# Fitting a minibinder to a DUF192 protein

How can one small protein cover exposed oily side chains while also pairing with the polar groups beside them? That is the problem at this site on a DUF192 domain-containing protein from Bacteriovorax sp. Seq25_V, where a helix rich in leucine and phenylalanine adjoins strands and loops bearing threonine, lysine and tryptophan. Every structure and binding verdict here comes from computation, not experiment.

Target sequence: MNINISKPSHLLTIFLCIFFNTLDVNAQFLNSSRGSSELIAPNGHIISVSFAISNEEKTKGLSGLHPSKMKFNEGLFFVYNNMSSKTFWMPNTYFNLDIIFLDLNMKVVGLEKNVQHFKGREPIKSIPVTPTYYSAHVLELHAGEADKYKIELGSVLKWKKYPYFLSRPHSP

The starting binder has 76 residues, forming an N-terminal loop and three helices: GQPQDFNVNQSPEKLKSQAEQAKKMSEETDDPELKDLFLELYEILMKLAKKTPEEREKYKSKVNKIRAQTLYKLQQ

A model of the two together, with the target as the first chain:
């Protein structure tokens, strides 16, 4: 049986045009060159992270990923070079997450443990959503990993090597 | 994940224009869930057009959520 490949709807195209910026040339360049990096957790353990930098990557997050495709020592690090209000959500996210909200100094300012998965068959308003945190970066891990790493409110995460595409915070 | 942040610094006229387009899109769909999302977007943007950028900041997460839900539904 042939699968119909549908085109984006007329409404989708209009909606993107009106409500979203759709070009991010710098993110395409960074995405092609950055690879993964290593964070040092409060207990000294290493977290291997890949990055979500472009708007498309941030919107996608871990959606569609089978849980066996992300190891328990791995995470997805969302890059935001400025503090702002953040609310994260779980569309088509097939396993529970710990979601860690970080300021520009990599200090944990928000921590949501065991955020429930969502397999995309329920009413859209039932998609799990975190409370709002005023933060910069966000880190998504398998549920339980924050406890394993001893990550708590006020914890400071450190880079083994500072990624060149992150803005360094200014001292007071 | 989270989509692109809502820009709180838009003019009231721009926000009202976006709101009216959301309302028009609600009239162009037969999907009740999508219609409700467009109407929610209409209502919040009309509300924010009456507020300063500083006041709008506390609603940014709610606007982001409605926009993300709408985009997700449109992509299904």
């Amino acid at each position: 049986m042939n699968i119909n490949i549908s085109k984006p709807s007329h409404l989708l195209t209009i909606f993107l045009c009106i409500f979203f910026n759709t070009l991010d040339v710098n993110a395409q360049f960074l995405n092609s060159s950055r690879g993964s990096s290593e964070l040092i957790a409060p207990n000294g353990h290493i977290i291997s992270v890949s990055f979500a930098i472009s708007n498309e990557e941030k919107t996608k997050g871990l959606s569609g990923l089978h849980p066996s495709k992300m190891k328990f020592n791995e995470g997805l690090f969302f890059v935001y070079n400025n503090m702002s209000s953040k609310t994260f959500w779980m569309p088509n996210t097939y396993f529970n997450l710990d979601i860690i909200f970080l300021d520009l100094n990599m200090k944990v300012v928000g921590l949501e443990k065991n955020v429930q998965h969502f397999k995309g068959r329920e009413p859209i308003k039932s998609i799990p959503v975190t409370p709002t945190y005023y933060s910069a970066h966000v880190l998504e891990l398998h549920a339980g990993e924050a406890d394993k790493y001893k990550i708590e409110l006020g914890s400071v995460l450190k880079w083994k090597k500072y990624p060149y595409f992150l803005s360094r915070p200014h001292s007071p | 994940g989270q989509p692109q942040d809502f820009n709180v610094n838009q003019s009231p006229e721009k926000l009202k224009s976006q709101a009216e387009q959301a309302k028009k899109m609600s009239e162009e769909t037969d999907d009740p869930e999508l219609k409700d999302l467009f109407l929610e977007l209409y209502e919040i943007l009309m509300k924010l057009a009456k507020k300063t950028p500083e006041e709008r900041e506390k609603y940014k997460s709610k606007v982001n959520k409605i926009r993300a839900q709408t985009l997700y539904k449109l992509q299904q």

All substitutions are in the binder. Each variant is compared with the parent sequence, the best design up to that point.

## Helix 3 and the target's threonines

Is S61D harmful or helpful to the complex? The binder's Ser61 hydrogen-bonds to the target's Thr87 and Thr132.

Helpful, the prediction says, and S61D joins the parent sequence. Asp61 gives up Thr87 but hydrogen-bonds to both the side chain and backbone of Thr132, and rests against the target's Pro131. A carboxylate can accept bonds from a hydroxyl and a backbone NH together, which may explain the gain.

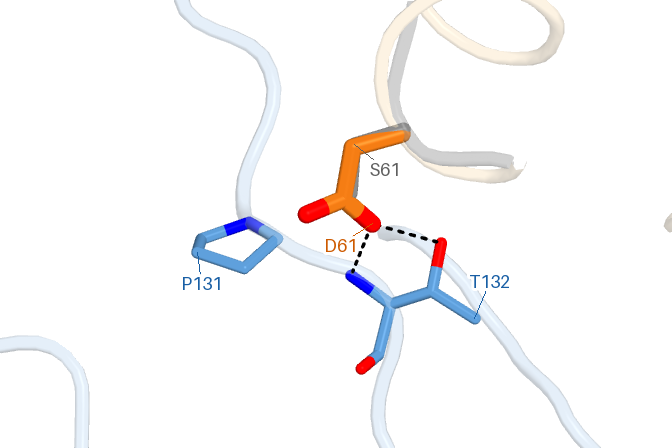
S61D beside the target's Pro131 and Thr132, with the old binder laid onto the new pose, the old side chain gray, the new one orange and target residues blue. Each close-up shows one of several predicted models, with close polar atoms joined by dashes; only those that persist from model to model count as bonds in the text.

Is there any binding benefit from K60I+K65E? The binder's Lys60 hydrogen-bonds to the target's Ser85 and touches Thr132, while Lys65 lies against the target's Val129.

None: the pair is a large predicted liability and is dropped. No reliable binding arrangement emerges. Isoleucine cannot make the bond to Ser85, and two positive charges disappear, but neither substitution can be singled out.

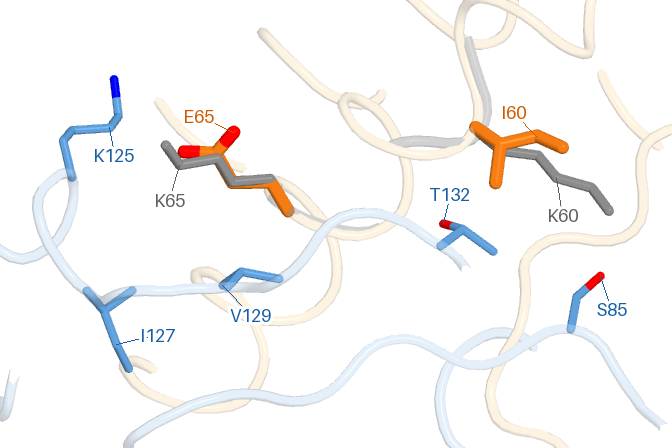
K60I+K65E laid onto the parent's pose, near the target's Ser85, Val129 and Thr132.

Is the L34I+N64D variant worth pursuing for binding? The binder's Leu34 has no lasting target contact, whereas Asn64 hydrogen-bonds to the target's Thr87 and Thr132.

No, it is predicted to bind worse. Asp64 keeps Thr87 but loses Thr132, and Ile34 also lacks a lasting contact. The missing amide donor may matter, although a branched residue at 34 could instead disturb the binder's own packing.

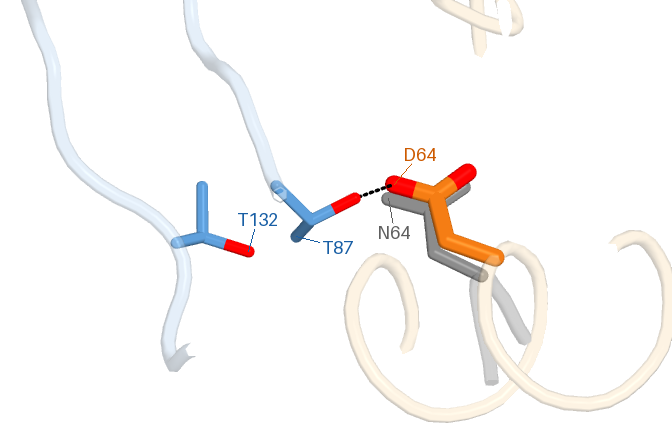
N64D with the target's Thr87 and Thr132.

## Around the target's Trp89 and Phe19

Does G1A+R67K harm or help the complex? The binder's Gly1 makes backbone hydrogen bonds to the target's Trp89 and Glu140. Arg67 bonds to the backbone of the target's Phe19 and leans on Phe20.

It harms the predicted complex, so the parent stays. Those interactions all survive, and Ala1 adds contact with the target's Thr59 and Pro91. Contacts elsewhere are both gained and lost, leaving no clear explanation.

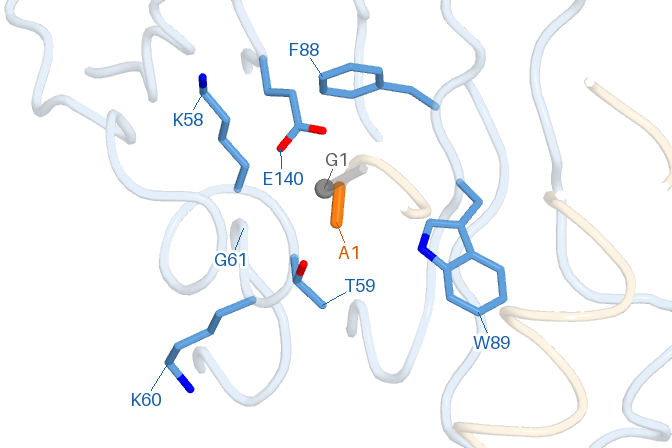
G1A among the target's Thr59, Trp89 and Glu140.

Does binding gain anything from A68Y+L71R? The binder's Ala68 and Leu71 both touch the target's Trp89, and Leu71 also meets Phe20.

Nothing: predicted binding is far worse, and the model cannot place the binder with confidence. A large ring replacing a methyl group could crowd the interface, and a charge among aromatic rings could be costly to bury. Either might suffice.

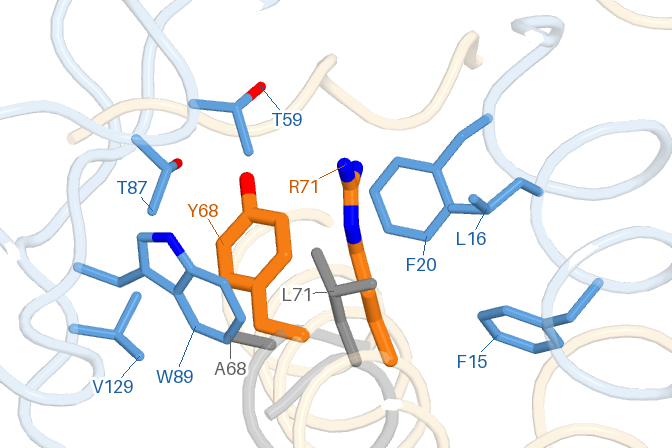
A68Y+L71R near the target's Phe20 and Trp89.

Is Q18K worth pursuing? The binder's Gln18 rests on the target's Ile18 and Phe19.

Not for binding, which is predicted to be about the same, so Gln18 stays. Lys18 keeps both contacts and bonds to the backbone of Ile18, while the pose shifts and the binder's N-terminus trades hydrogen bonds. Both side chains have a hydrocarbon stem, which probably serves equally well here.

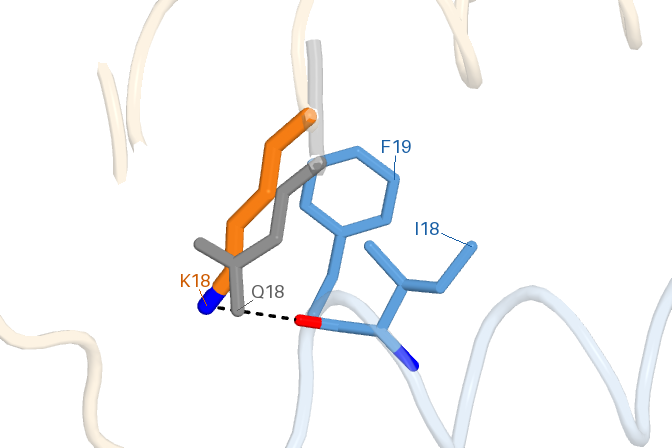
Q18K against the target's Ile18 and Phe19.

## Along helix 3 and the N-terminal loop

Is K65D+L74V harmful or helpful? The binder's Lys65 touches the target's Val129, and Leu74 sits against the target's Leu12 and Phe15.

Helpful in the model, and both substitutions enter the parent sequence. The binder repositions: Asp65 meets the target's Ser85, Val74 retains only Leu12, and Gln2 and Gln4 find new hydrogen bonds to the target's Asn55 and Leu23 backbone. The gain may come from this rearrangement, with neither substitution tested alone. An acid at 65 is evidently tolerable, despite the earlier result with K60I+K65E.

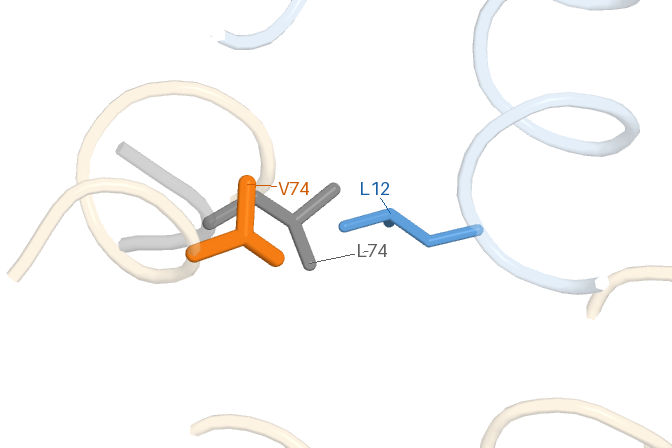
L74V beside the target's Leu12, with the old binder laid onto the new pose.

Any binding benefit from P3D+R67Y? The binder's Pro3 lies on the target's Trp89. Arg67 still bonds to the target's Phe19 backbone and touches Phe19 and Phe20.

None; predicted binding falls sharply, with no dependable pose. Aspartate is a poor partner for a tryptophan face, and tyrosine may be too rigid to reproduce arginine's hydrogen bond. Their separate effects are unknown.

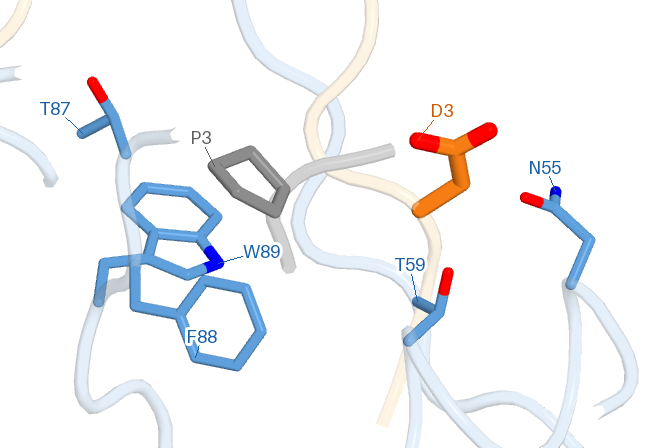
P3D laid onto the parent's pose, near the target's Thr87, Phe88 and Trp89.

Is the F6W+L71I variant worth taking further? The binder's Phe6 touches the target's Phe19, while Leu71 nestles among the target's Leu16, Phe20, Trp89 and Val129.

No, it is expected to bind far worse, and its placement becomes uncertain. Both substitutions remain hydrophobic, so shape is the likelier problem: tryptophan is bulkier, and isoleucine branches closer to the backbone.

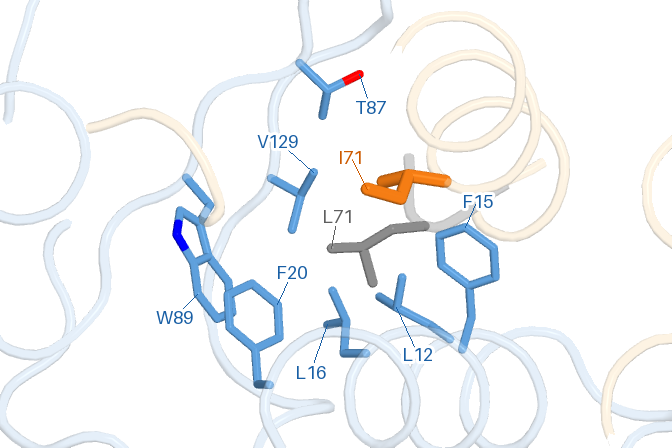
L71I among the target's Leu16, Phe20, Trp89 and Val129.

Would A68E+Y72Q hurt or help? In this parent, the binder's Ala68 touches the target's Thr87, and Tyr72 covers the target's Val129, Thr130 and Pro131.

It hurts the predicted complex greatly, and no convincing docking remains. Losing the ring at 72 could remove important packing, while glutamate may be too large for 68. Both variants that enlarge Ala68 fare badly, though each carries another substitution.

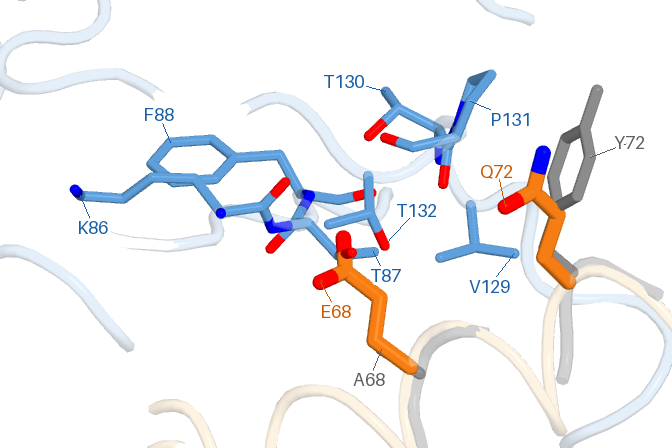
A68E+Y72Q laid onto the parent's pose, near the target's Thr87, Val129 and Pro131.

## The end of the target's hydrophobic helix

Does Q4H+R67I bring any binding benefit? The binder's Gln4 hydrogen-bonds to the target's Asn21 and Leu23 backbone, and Arg67 to the target's Phe19 backbone.

No, it is a major predicted liability. In a shifted pose, Ile67 touches Phe19 and Phe20 but cannot make the hydrogen bond. His4 bonds to the Phe19 backbone instead, abandoning Gln4's partners. This exchange apparently fails to make up for the lost bonds.

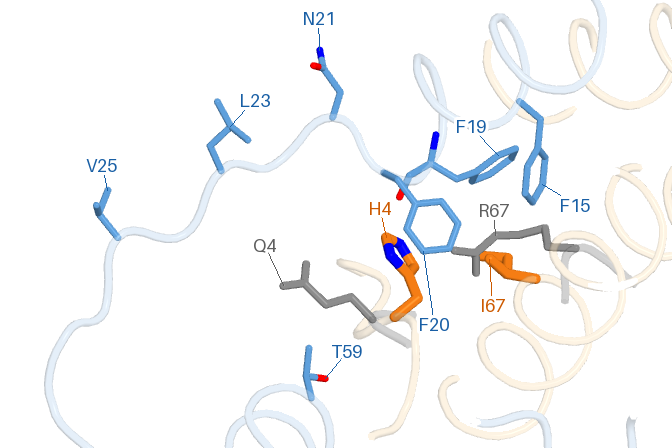
Q4H+R67I near the target's Phe19, Phe20, Asn21 and Leu23.

Is Q18K worth pursuing in the current parent sequence? The binder's Gln18 again lies against the target's Ile18 and Phe19.

Not for binding: the prediction is essentially unchanged, and the parent stays. Lys18 keeps the same neighbors, this time without a hydrogen bond, suggesting again that the stem matters more than the tip.

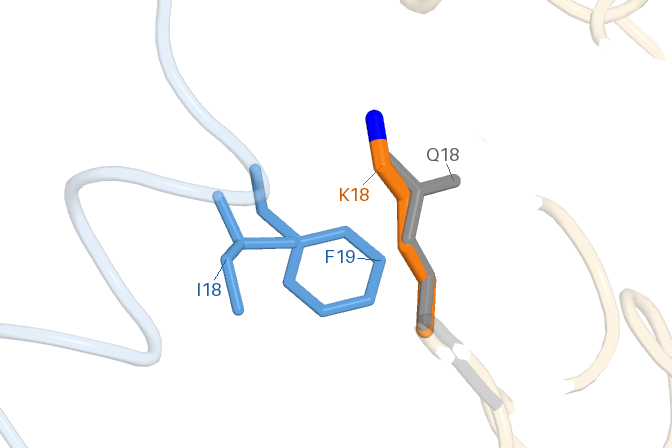
Q18K in the current parent, beside the target's Ile18 and Phe19.

Is R67I alone harmful or helpful? It replaces the binder's arginine that bonds to the target's Phe19 backbone and lies along Phe19 and Phe20.

Very harmful, by prediction, with no trustworthy pose. This isolates the substitution and suggests that hydrophobic contact is not enough. Arginine's reach and its donor for a backbone carbonyl near the helix end probably both matter.

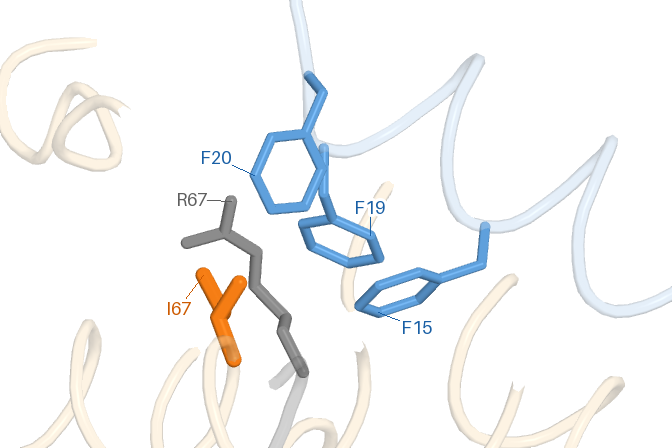
R67I with the target's Phe15, Phe19 and Phe20.

## The target's Leu12 face and nearby contacts

Is there a binding benefit from M25E? The binder's Met25 covers the target's Leu11, Leu12 and Phe15.

None; it is a predicted liability. Glu25 holds no lasting target contact, and the binder's Gln4 loses its hydrogen bonds to Asn21 and Leu23. A carboxylate presumably prefers water to this oily patch.

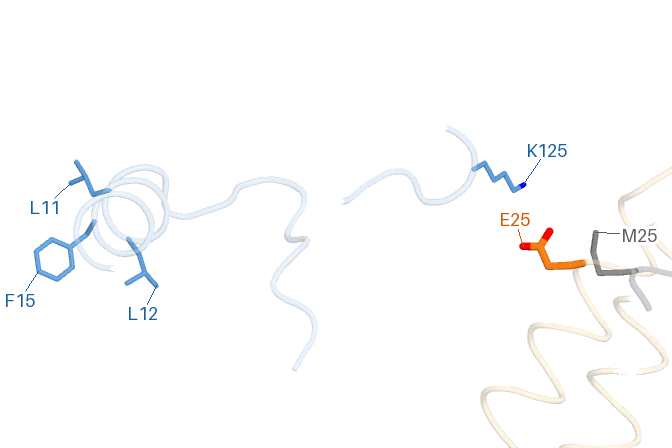
M25E near the target's Leu11, Leu12 and Phe15.

Is the Q75A variant worth pursuing? The binder's Gln75 hydrogen-bonds to the backbone of the target's Lys125 and Ile127.

No, it is modelled to bind much worse. Ala75 merely touches the target's Val129, and contacts in the binder's N-terminal loop also slip. Removing the amide likely releases an anchor for this pose.

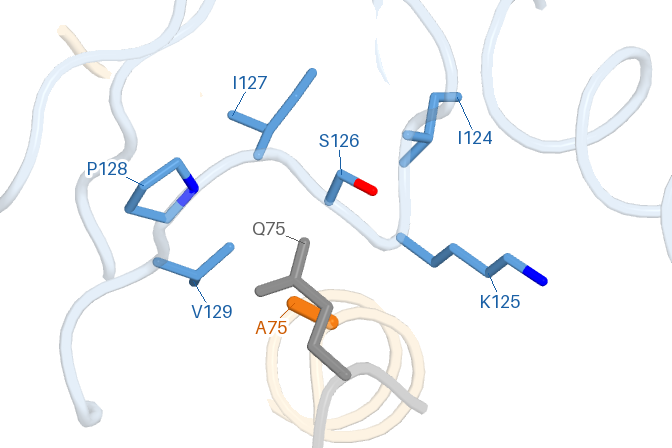
Q75A near the target's Lys125, Ile127 and Val129.

Is P3M+V74L harmful or helpful to the complex? The binder's Pro3 touches the target's Trp89, and Val74 reaches only the target's Leu12.

Strongly helpful in the prediction, and both are kept. The pose shifts, with Met3 spanning the target's Phe20 and Trp89 and forming a backbone hydrogen bond with Thr87. Unlike proline, methionine has a backbone NH to offer. The restored Leu74 covers the target's Leu11, Leu12 and Phe15. Both plausibly contribute, but their shares cannot be separated.

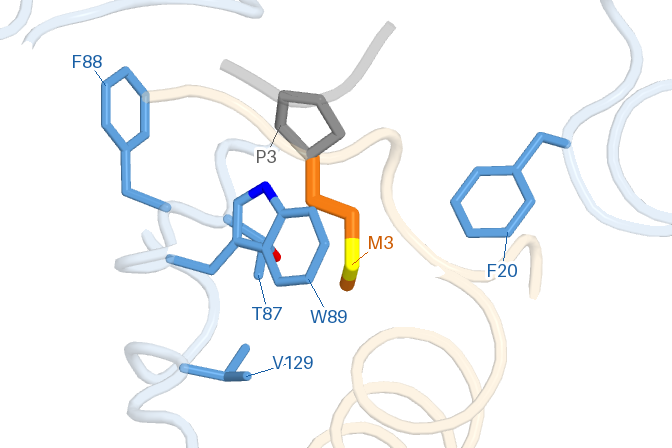
P3M among the target's Phe20, Thr87 and Trp89.

## What the target wants

The best design overall carries P3M+S61D+K65D. It is predicted to bind far better than the start, with a confidently modelled interface.

Final sequence: GQMQDFNVNQSPEKLKSQAEQAKKMSEETDDPELKDLFLELYEILMKLAKKTPEEREKYKDKVNDIRAQTLYKLQQ

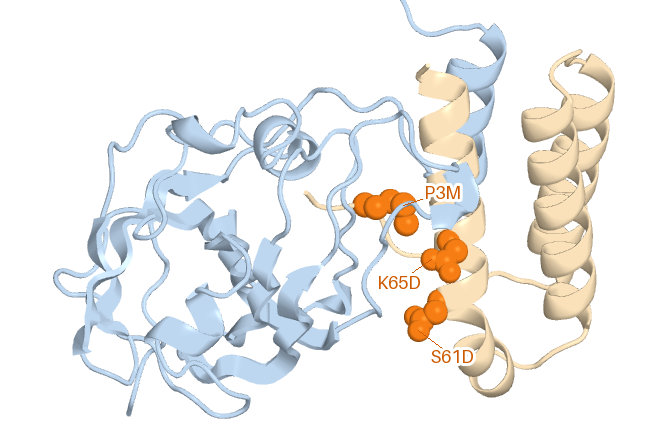
The final complex, with the target pale blue, the binder pale orange and side chains that differ from the start as orange spheres.

The predictions favor a hydrophobic cover for the target's helix from Leu11 to Phe20, supplied by the binder's Met25, Phe38, Leu41, Leu71 and Leu74. Around the target's Trp89, they favor methionine at binder position 3, a small Ala68 and an aromatic Tyr72, although the evidence comes from paired substitutions. The binder's N-terminal backbone adds hydrogen bonds to the target's Lys58, Thr87 and Trp89.

Among polar binder residues, the clearest preferences are Arg67 for the target's Phe19 backbone, Asp61 near its Pro131, and glutamine over alanine at 75. The hydrogen bonds first seen for Asp61, and those of Gln75, are absent from the final pose, so their roles depend on placement. Position 18 accepts glutamine or lysine, and 65 accepts aspartate.

The predictions argue against glutamate at 25, isoleucine at 67 and alanine at 75. More tentatively, they discourage bulk at 68, charge or extra branching near the backbone at 71, and loss of the ring at 72.